The target is a clan AA aspartic protease from Bacteroidota, possibly one domain of a longer protein. Enzymes of this family cut peptide bonds with the help of catalytic aspartates.

Target sequence: MIHANIQLLNGDDVVFARRNVIGEDEIRQIEISMLVDSGAIMLTINEEIRKALGLEIIDYRPSQLAAWKSIELPVAGTLEVRYEGRFCTTNALVLPDDSEPLLGAIPMEEMDLWIHPARNMLTAVHPEGPVMSLK

Starting binder, a 91-residue minibinder: ELEFELDGARIRLLSLRARRKGDRVYYRAAFLLTDKDPRNGRPRIRYVTLEFYEGPDGSVVEARQDSRSDARLRRLRRRALRRFRRRARRR

In silico complex, binder last:
């Protein structure tokens, strides 16, 4: 339906690079087309992406995959998520197969984003208005 | 693990799966594509998937169309397809 190009970074690598423990070129990161799904709560990735980013499993979470059925899914973290000059830090739910990665409501809210109903695209909640003269 | 270069981009295969679908075979490849970001000159690593069907006559059709990929990415995906098909057939 609606996809957005999202940059995902290993959050620990970002911290270590900021502290000059590693170089910025050593930060594990990818650009990825993610399905925008405000119905999902968390950022959602698969095992391929988790391994590529070098993310650890830090928790498990009961997650409802069907109306009456739930299973425990791994939670990977920590990630920095970047989109068009905005960012947030979050954890990701790891789906058990090669499921399509999802941009869920939590990162959308943190970055002040929504699906514009008329434009059918991921954009800022607070619209860019005309440039206003100040003073 | 399969890694190669195409037109100055580095391709690293993450996964390759095949599943029989009637008289066709469905393939899914996931790979990392590393090239130079034209906007800032820094390395850009993209997670890319490629899904296709191969018919009994060897014909190939992509299973999913990406209307927003740039021309370079589309070309690189097609060329990488050949490498991935050879890898899959050896198994």
């Amino acid at each position: 339906m609606i996809h957005a190009n999202i940059q995902l970074l290993n959050g620990d690598d970002v911290v270590f690079a900021r502290r000059n423990v590693i170089g910025e070129d050593e930060i594990r990161q990818i650009e990825i087309s993610m399905l925008v799904d405000s119905g999902a709560i968390m950022l959602t990735i698969n095992e391929e992406i988790r391994k590529a980013l070098g993310l650890e499993i830090i928790d498990y979470r009961p997650s409802q995959l069907a109306a009456w059925k739930s299973i425990e899914l791994p939670v990977a973290g920590t990630l920095e998520v970047r989109y068009e000059g905005r960012f947030c830090t979050t954890n990701a739910l790891v789906l058990p197969d090669d499921s399509e990665p999802l941009l869920g409501a939590i990162p959308m809210e943190e970055m002040d984003l929504w699906i514009h109903p008329a434009r059918n695209m991921l954009t800022a909640v607070h619209p860019e208005g005309p440039v206003m003269s100040l003073k | 693990e399969l890694e190669f270069e195409l037109d100055g981009a580095r391709i690293r295969l993450l996964s390759l799966r095949a599943r029989r679908k009637g008289d066709r075979v469905y393939y899914r490849a996931a790979f990392l594509l590393t090239d130079k970001d034209p906007r800032n000159g820094r390395p850009r690593i993209r997670y890319v998937t490629l899904e296709f069907y191969e018919g009994p006559d060897g014909s190939v059709v992509e299973a999913r169309q990406d209307s927003r990929s740039d021309a370079r990415l589309r070309r690189l995906r097609r060329r990488a397809l050949r490498r991935f098909r050879r890898r899959a057939r050896r198994r």

The target site is strongly acidic. E24, D25 and E48 lie on helices, E31 on a strand, and D97, D98 and E100 in a loop. Among them sits a greasy patch formed by I30, I32, I49 and A52. The starting binder meets this surface mainly with strands 2, 3 and 4: its arginines face the acids, and its Y47 covers part of the patch. Every structure here is a computed model, and every effect on binding is a prediction drawn from such models, not a measurement. Each variant is compared with the baseline, the best design so far, and replaces it only if its predicted binding is stronger.

The first variant combines L14F on strand 2 with I45Y and Y47L on strand 4. Predicted binding is much weaker, and the model finds no reliable placement for the binder. In the baseline, I45 and Y47 both form backbone hydrogen bonds with target E31, while Y47 also packs on I32 and I49 and hydrogen-bonds to E48. Leucine can still be greasy at 47 but cannot make that side-chain hydrogen bond, which may contribute.

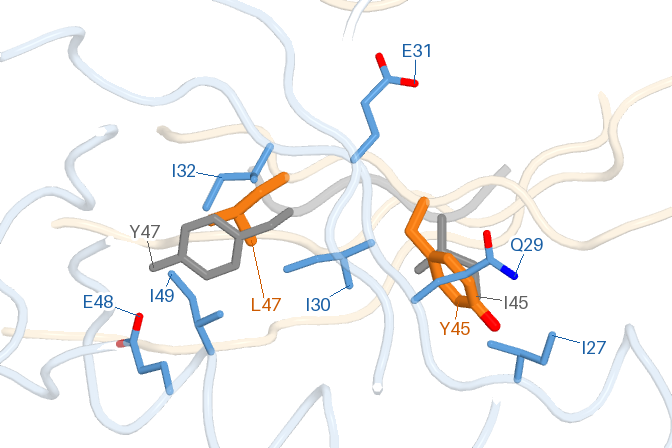
I45Y and Y47L beside target residues including E31, I32, E48 and I49, with the old side chains gray, the new ones orange and the target blue. Only one of the repeated predictions is pictured each time, with dashes for its possible hydrogen bonds; the discussion ignores those that don't recur across predictions.

The next variant carries S15H on strand 2, with R28N and L32V on strand 3. It is predicted to destabilize the complex severely, again with no dependable pose. S15 hydrogen-bonds to target E48, R28 forms salt bridges with E48 and D98, and L32 lies near I30 and A52. Asparagine has no charge to offer the two acids, a plausible part of the loss.

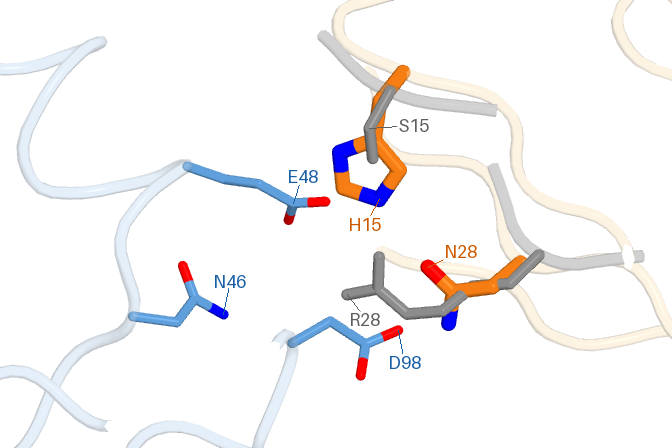
S15H and R28N, laid onto the earlier pose, near target N46, E48 and D98.

R17M, L32I and R42E come together next, on strands 2, 3 and 4. Predicted binding is greatly reduced, and the binder's position cannot be trusted. R17 pairs with target D98 and R42 with E24. Methionine gives up the first charge, and glutamate reverses the second, so repulsion from E24 is a likely contributor. L32I is the gentlest of the three changes, but nothing here isolates it.

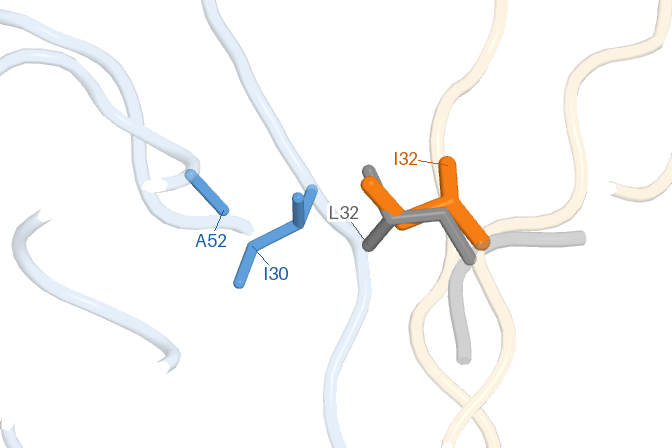
L32I, laid onto the earlier pose, near target I30 and A52.

Another variant joins A30I on strand 3 to R42Q and Y47F on strand 4. Predicted binding is much weaker, with no credible arrangement at the interface. A30 sits close to target E48, R42 pairs with E24, and Y47 reaches E48 through its side chain. Phenylalanine keeps the aromatic ring but lacks the hydroxyl, so losing that polar contact may matter.

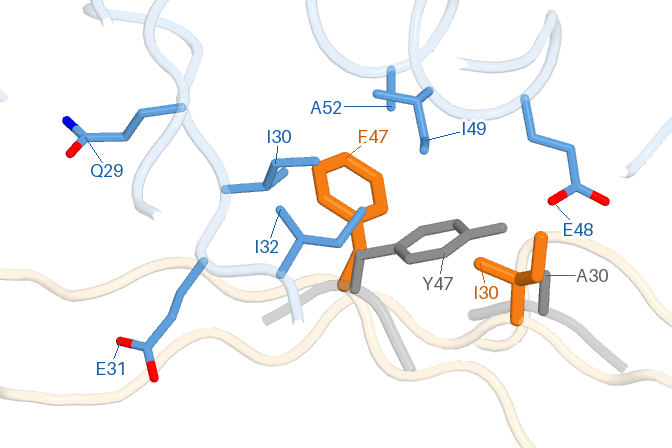
A30I and Y47F, laid onto the earlier pose, near target residues including E31, I32, E48 and I49.

S15A, R28A and R46E are tried together. The variant is predicted to destabilize the complex strongly, and its model is too uncertain to read. Alanine cannot replace the hydrogen bond from S15 to target E48, or the salt bridges from R28 to E48 and D98. At 46, where arginine packs on E31, glutamate brings like charge to like. The overall loss of favorable charge probably hurts.

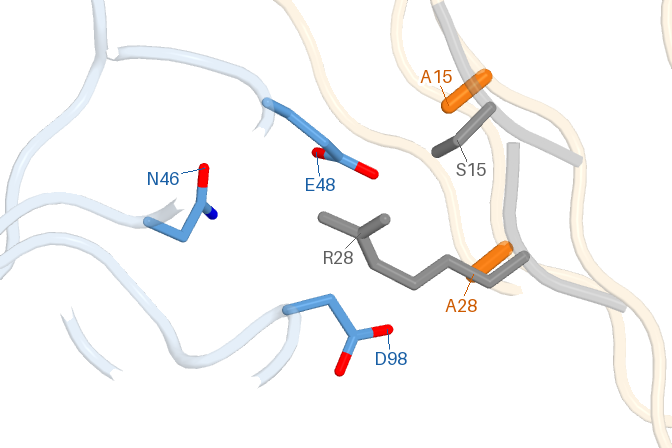
S15A and R28A, laid onto the earlier pose, near target N46, E48 and D98.

The following variant puts greasy side chains at three contact positions: R17V, R28L and Y47I. Predicted binding is far weaker, without a well-defined pose. R17 and R28 both pair with target D98, and R28 also pairs with E48. Valine and leucine offer these acids neither charge nor hydrogen bonds, which suggests a poor match to this part of the surface.

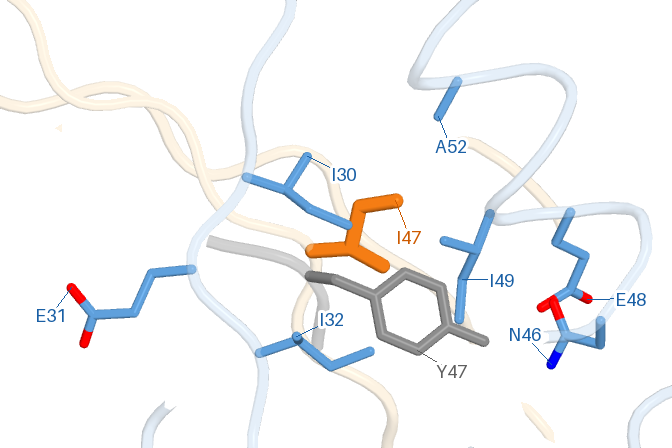
Y47I, laid onto the earlier pose, near target residues including E31, I32, E48 and I49.

R28E on strand 3 is combined with R42N and R46F on strand 4. Predicted binding falls sharply, and no trustworthy contacts remain to compare. The baseline arginines face target E48 and D98 from position 28, E24 from 42 and E31 from 46. All three positive charges disappear, and E28 adds a negative one, so electrostatic repulsion is a reasonable inference.

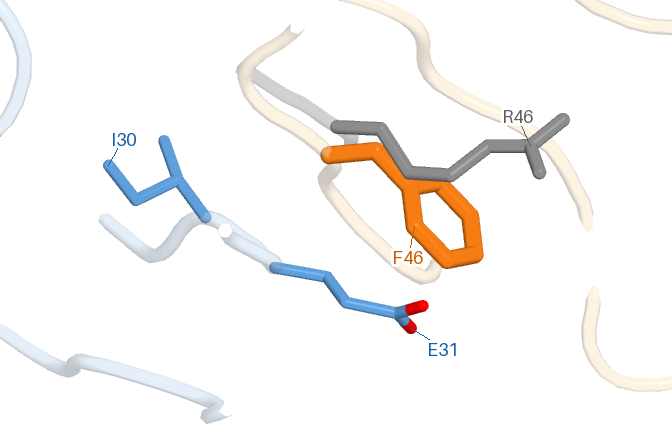
R46F, laid onto the earlier pose, near target I30 and E31.

Strand 4 alone changes in the variant with R44K, R46S and Y47T. It is predicted to bind much more weakly, and the modelled placement is unreliable. R44K keeps its charge close to target E31, but serine is far shorter than the arginine that packs there from 46. Threonine, likewise, is too small to replace the broad ring of Y47 over I32 and I49, a likely cost.

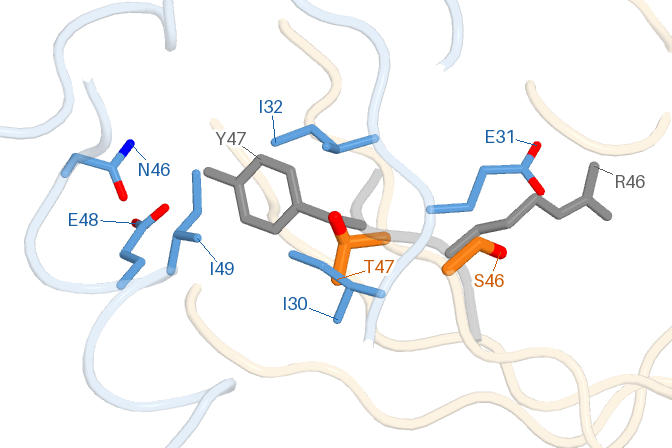
R46S and Y47T, laid onto the earlier pose, near target residues including E31, I32, E48 and I49.

Three arginines become lysines in the next variant: R17K, R28K and R46K. Predicted binding is weaker, though here the pose can be read. K17 stays near target D97 and D98 without a salt bridge. K28 keeps its pairing with D98 but loses the one with E48, and K46 only grazes E31. Positive charge alone may not suffice; arginine's larger head group can make broader contact.

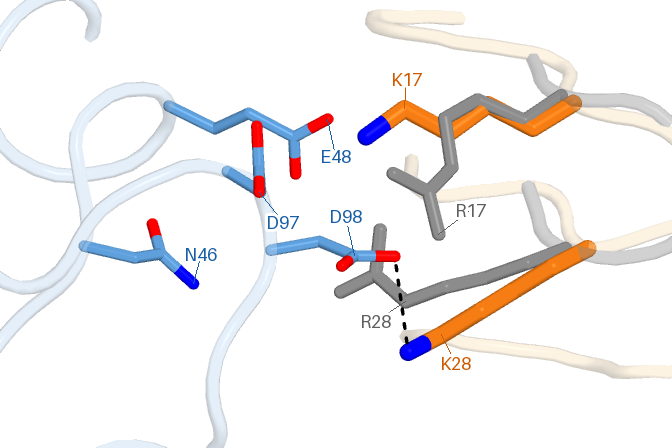
R17K and R28K near target N46, E48, D97 and D98.

R28K returns with L32K, its neighbor on strand 3, and I45V on strand 4. Predicted binding is much weaker, with no settled pose. The baseline L32 lies near target I30 and A52, and a charged lysine is poorly suited to greasy neighbors. That makes L32K a reasonable suspect, but the variant does not separate it from the other two mutations.

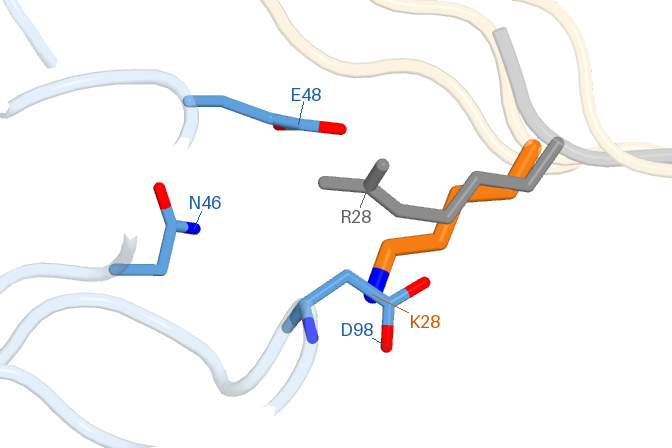
R28K, laid onto the earlier pose, near target N46, E48 and D98.

A30S on strand 3, I45V on strand 4 and R68F in a loop form the next variant. Predicted binding is stronger, so all three mutations enter the baseline. S30 now hydrogen-bonds to target E48. V45 packs on I30 and keeps its backbone hydrogen bond with E31. F68 packs on N5, E31 and I32, where R68 had no steady contact. R28 loses its salt bridge with E48 but gains a hydrogen bond to the backbone of D98. The new aromatic contact plausibly helps, but the gain belongs to the group.

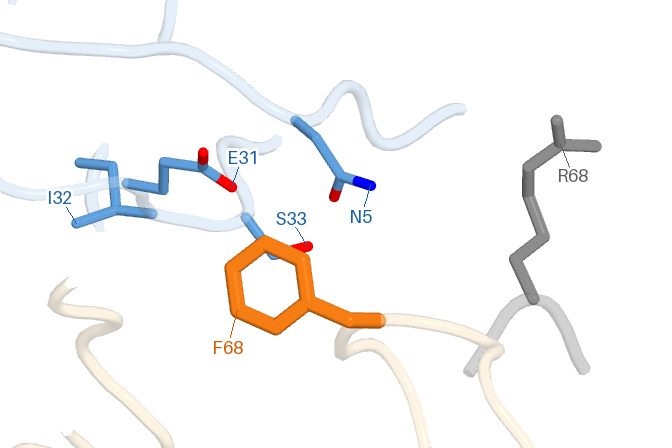
R68F near target N5, E31, I32 and S33, with the old binder laid onto the new pose.

From this new baseline, a variant takes L14A, R46L and F68L. It is predicted to destabilize the complex severely. A14 still packs on target E48, and L46 on E31, but L68 no longer touches the target. The hydrogen bonds from S15 and S30 to E48 also vanish, while R17, R28 and R64 pick up contacts elsewhere. The shifted interface fits a loss of anchoring at 68, though three mutations act at once.

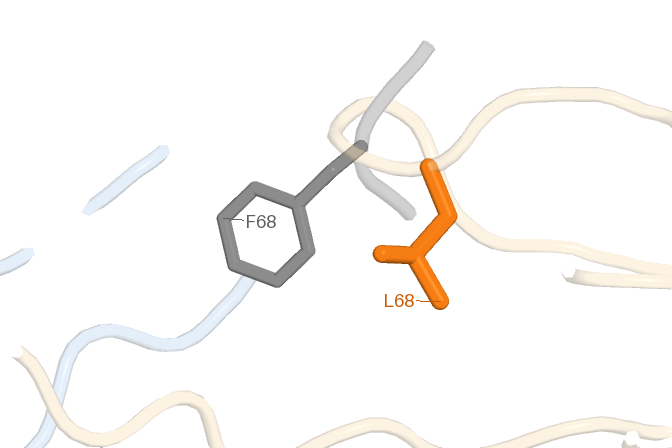
F68L, with the old binder laid onto the new pose and no target residue close enough to be drawn.

R17H on strand 2 joins V45L and R46Q on strand 4. Predicted binding is far weaker, and the binder has no clear position in the model. In the baseline, R17 pairs with target D98, V45 packs on I30, and R46 packs on E31. Glutamine is neutral and histidine is often so, which likely weakens the match to these acids; the effect of the larger leucine at 45 remains unresolved.

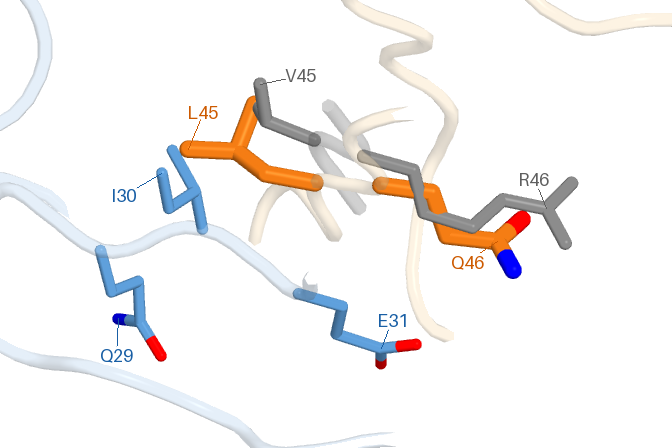
V45L and R46Q, laid onto the earlier pose, near target Q29, I30 and E31.

P43R and T49R on strand 4 are paired with E62L on strand 5. Predicted binding is improved, and this variant becomes the baseline. R49 hydrogen-bonds to the backbone of target D98 and packs on E100, where T49 made no steady contact. R43 comes only loosely near D25, and L62 does not touch the target. R28 gives up its hydrogen bond to the D98 backbone. The new contacts point to R49 as the likeliest source of the gain, but do not prove it.

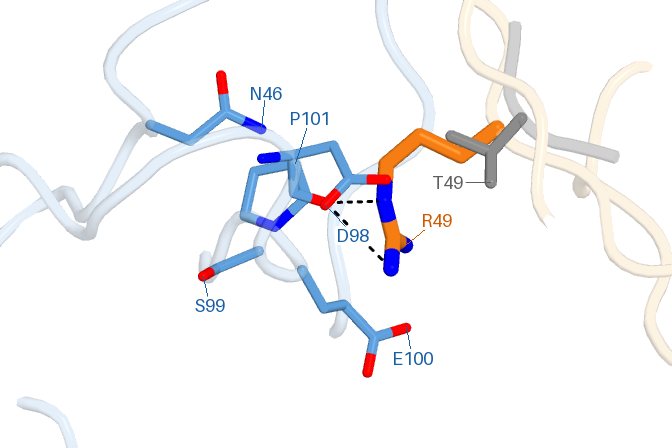
T49R near target N46, D98, S99, E100 and P101.

L14I, Y47H and F68Y are introduced together. Predicted binding is much weaker, although many contacts survive. I14 still packs on target E48, and Y68 even adds hydrogen bonds to the backbones of E31 and S33. H47 keeps its bonds to E31 and E48 but loses its packing on I32 and its hydrogen bond to N46. The smaller, more polar ring may cover the greasy patch less well, yet the contacts do not fully account for so large a drop.

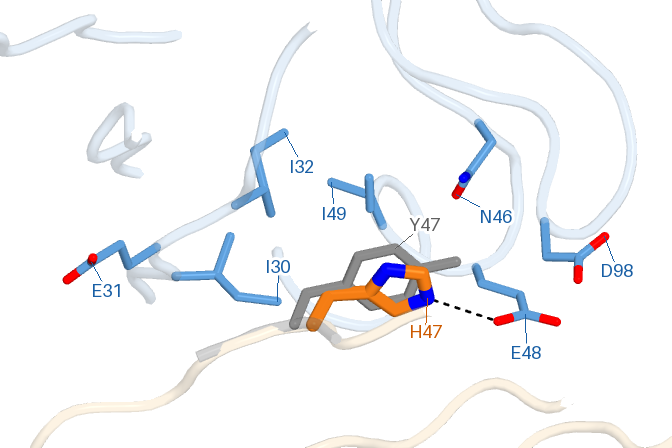
Y47H near target residues including I30, E31, I32, E48 and I49.

V45A on strand 4 is tested with the loop mutations D66E and S67E. Predicted binding is weaker. A45 keeps its backbone hydrogen bond with target E31 but no longer packs on I30. E67 packs on H3 and S33 but loses the hydrogen bonds that S67 makes to N5 and S33, while E66 drifts out of steady contact. Alanine's small size probably explains the gap beside I30.

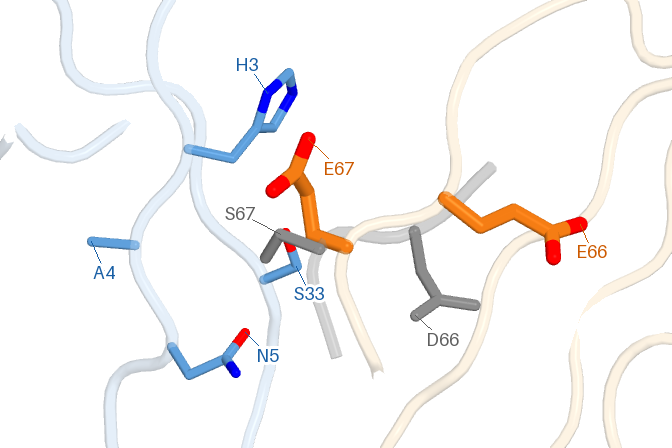
D66E and S67E near target H3, A4, N5 and S33.

Another variant holds L6V on strand 1, V45T on strand 4 and F68E in the loop. Predicted binding is reduced. T45 retains the backbone bond to target E31 without the packing on I30, and E68 abandons N5, E31 and I32 altogether. S67 also loses its hydrogen bond to S33. Glutamate close to E31 would place two negative charges together, a likely reason for the lost contact; position 6 never touches the target.

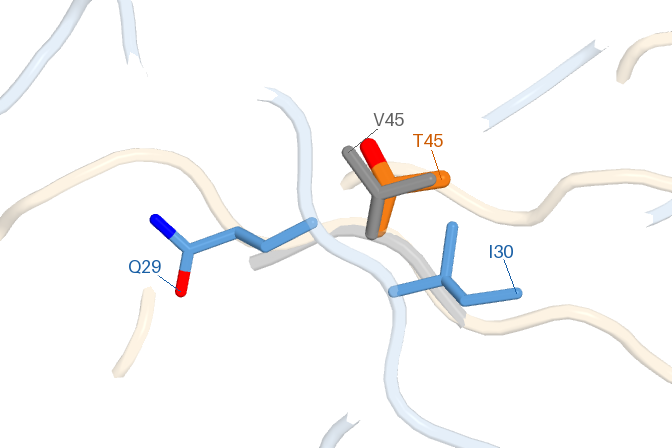
V45T near target Q29 and I30.

L14R on strand 2, R42Y on strand 4 and F68L in the loop are combined next. The variant is predicted to destabilize the complex greatly. R14 only skims target E48, where L14 packs. Y42, however, gains packing on E24 and D25, and L68 still packs on N5, E31 and I32. Opposite charge at 14 evidently brings no firm contact in this model, but the listed contacts leave most of the loss unexplained.

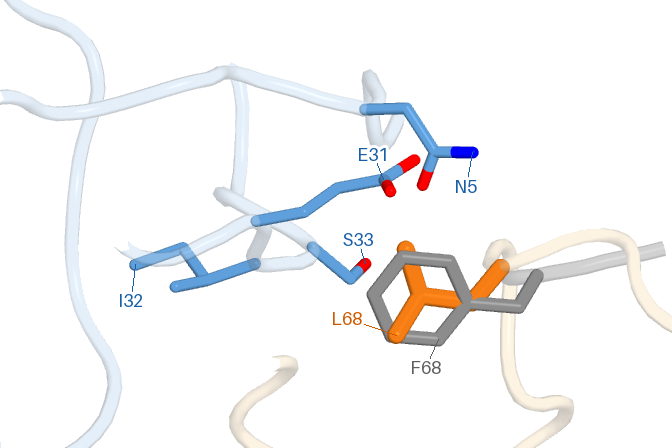
F68L near target N5, E31, I32 and S33.

The variant with S15F, R17N and R46Y changes strands 2 and 4. Predicted binding is much weaker. F15 packs on target D98 instead of hydrogen-bonding to E48, and N17 loses the salt bridges with D97 and D98. Y46 still packs on E31, and R44 gains a salt bridge there, but F68 no longer packs on E31. Losing the positive charge at 17 probably weakens the hold on the acidic loop.

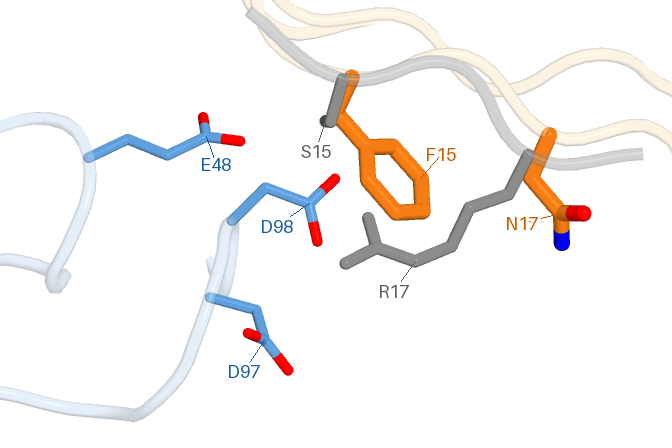
S15F and R17N near target E48, D97 and D98.

No later variant displaces the one carrying P43R, T49R and E62L, built on A30S, I45V and R68F. It is the overall best, with predicted binding much stronger than the start's and a confidently modelled interface.

Final sequence: ELEFELDGARIRLLSLRARRKGDRVYYRASFLLTDKDPRNGRRRVRYVRLEFYEGPDGSVVLARQDSFSDARLRRLRRRALRRFRRRARRR

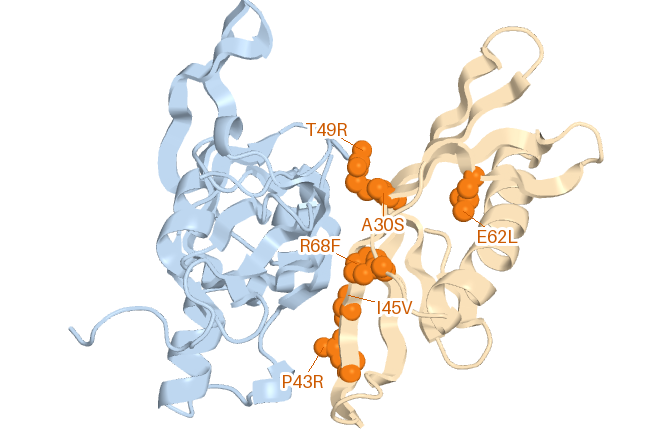
The whole final complex, with the target pale blue, the binder pale orange, and side chains that differ from the start shown as orange spheres.

The predictions favor a binder that answers this target's acids with well-placed arginines and covers its greasy patch with side chains of the right size. Arginine at 17 and 28 faces the D97–D98 loop. Neutral, greasy or acidic replacements there appear only in weaker variants, and lysine is no adequate substitute in the combinations tried. R49 extends this hold to E100, while R46 packs on E31, with R39 pairing to the same acid in the final model.

Small polar side chains suit two places beside E48: serine at 15 and at 30. S67 similarly bonds to N5 and S33, and the longer, charged glutamate is disfavored there. Y47 serves both surfaces, packing on I32 and I49 while hydrogen-bonding to N46 and E48; none of its tested replacements, aromatic or not, appears in a stronger variant. Valine at 45 packs on I30, whereas alanine and threonine lose that contact. Phenylalanine at 68 covers N5, E31 and I32. Leucine at 14 and 32 is also best left in place on present evidence.

What to avoid, then, is negative charge facing the acids, greasy side chains in place of the pairing arginines, and undersized or charged residues over the isoleucines. Because mutations are always tested in groups, these are preferences for whole combinations, and the share owed to any single position remains uncertain.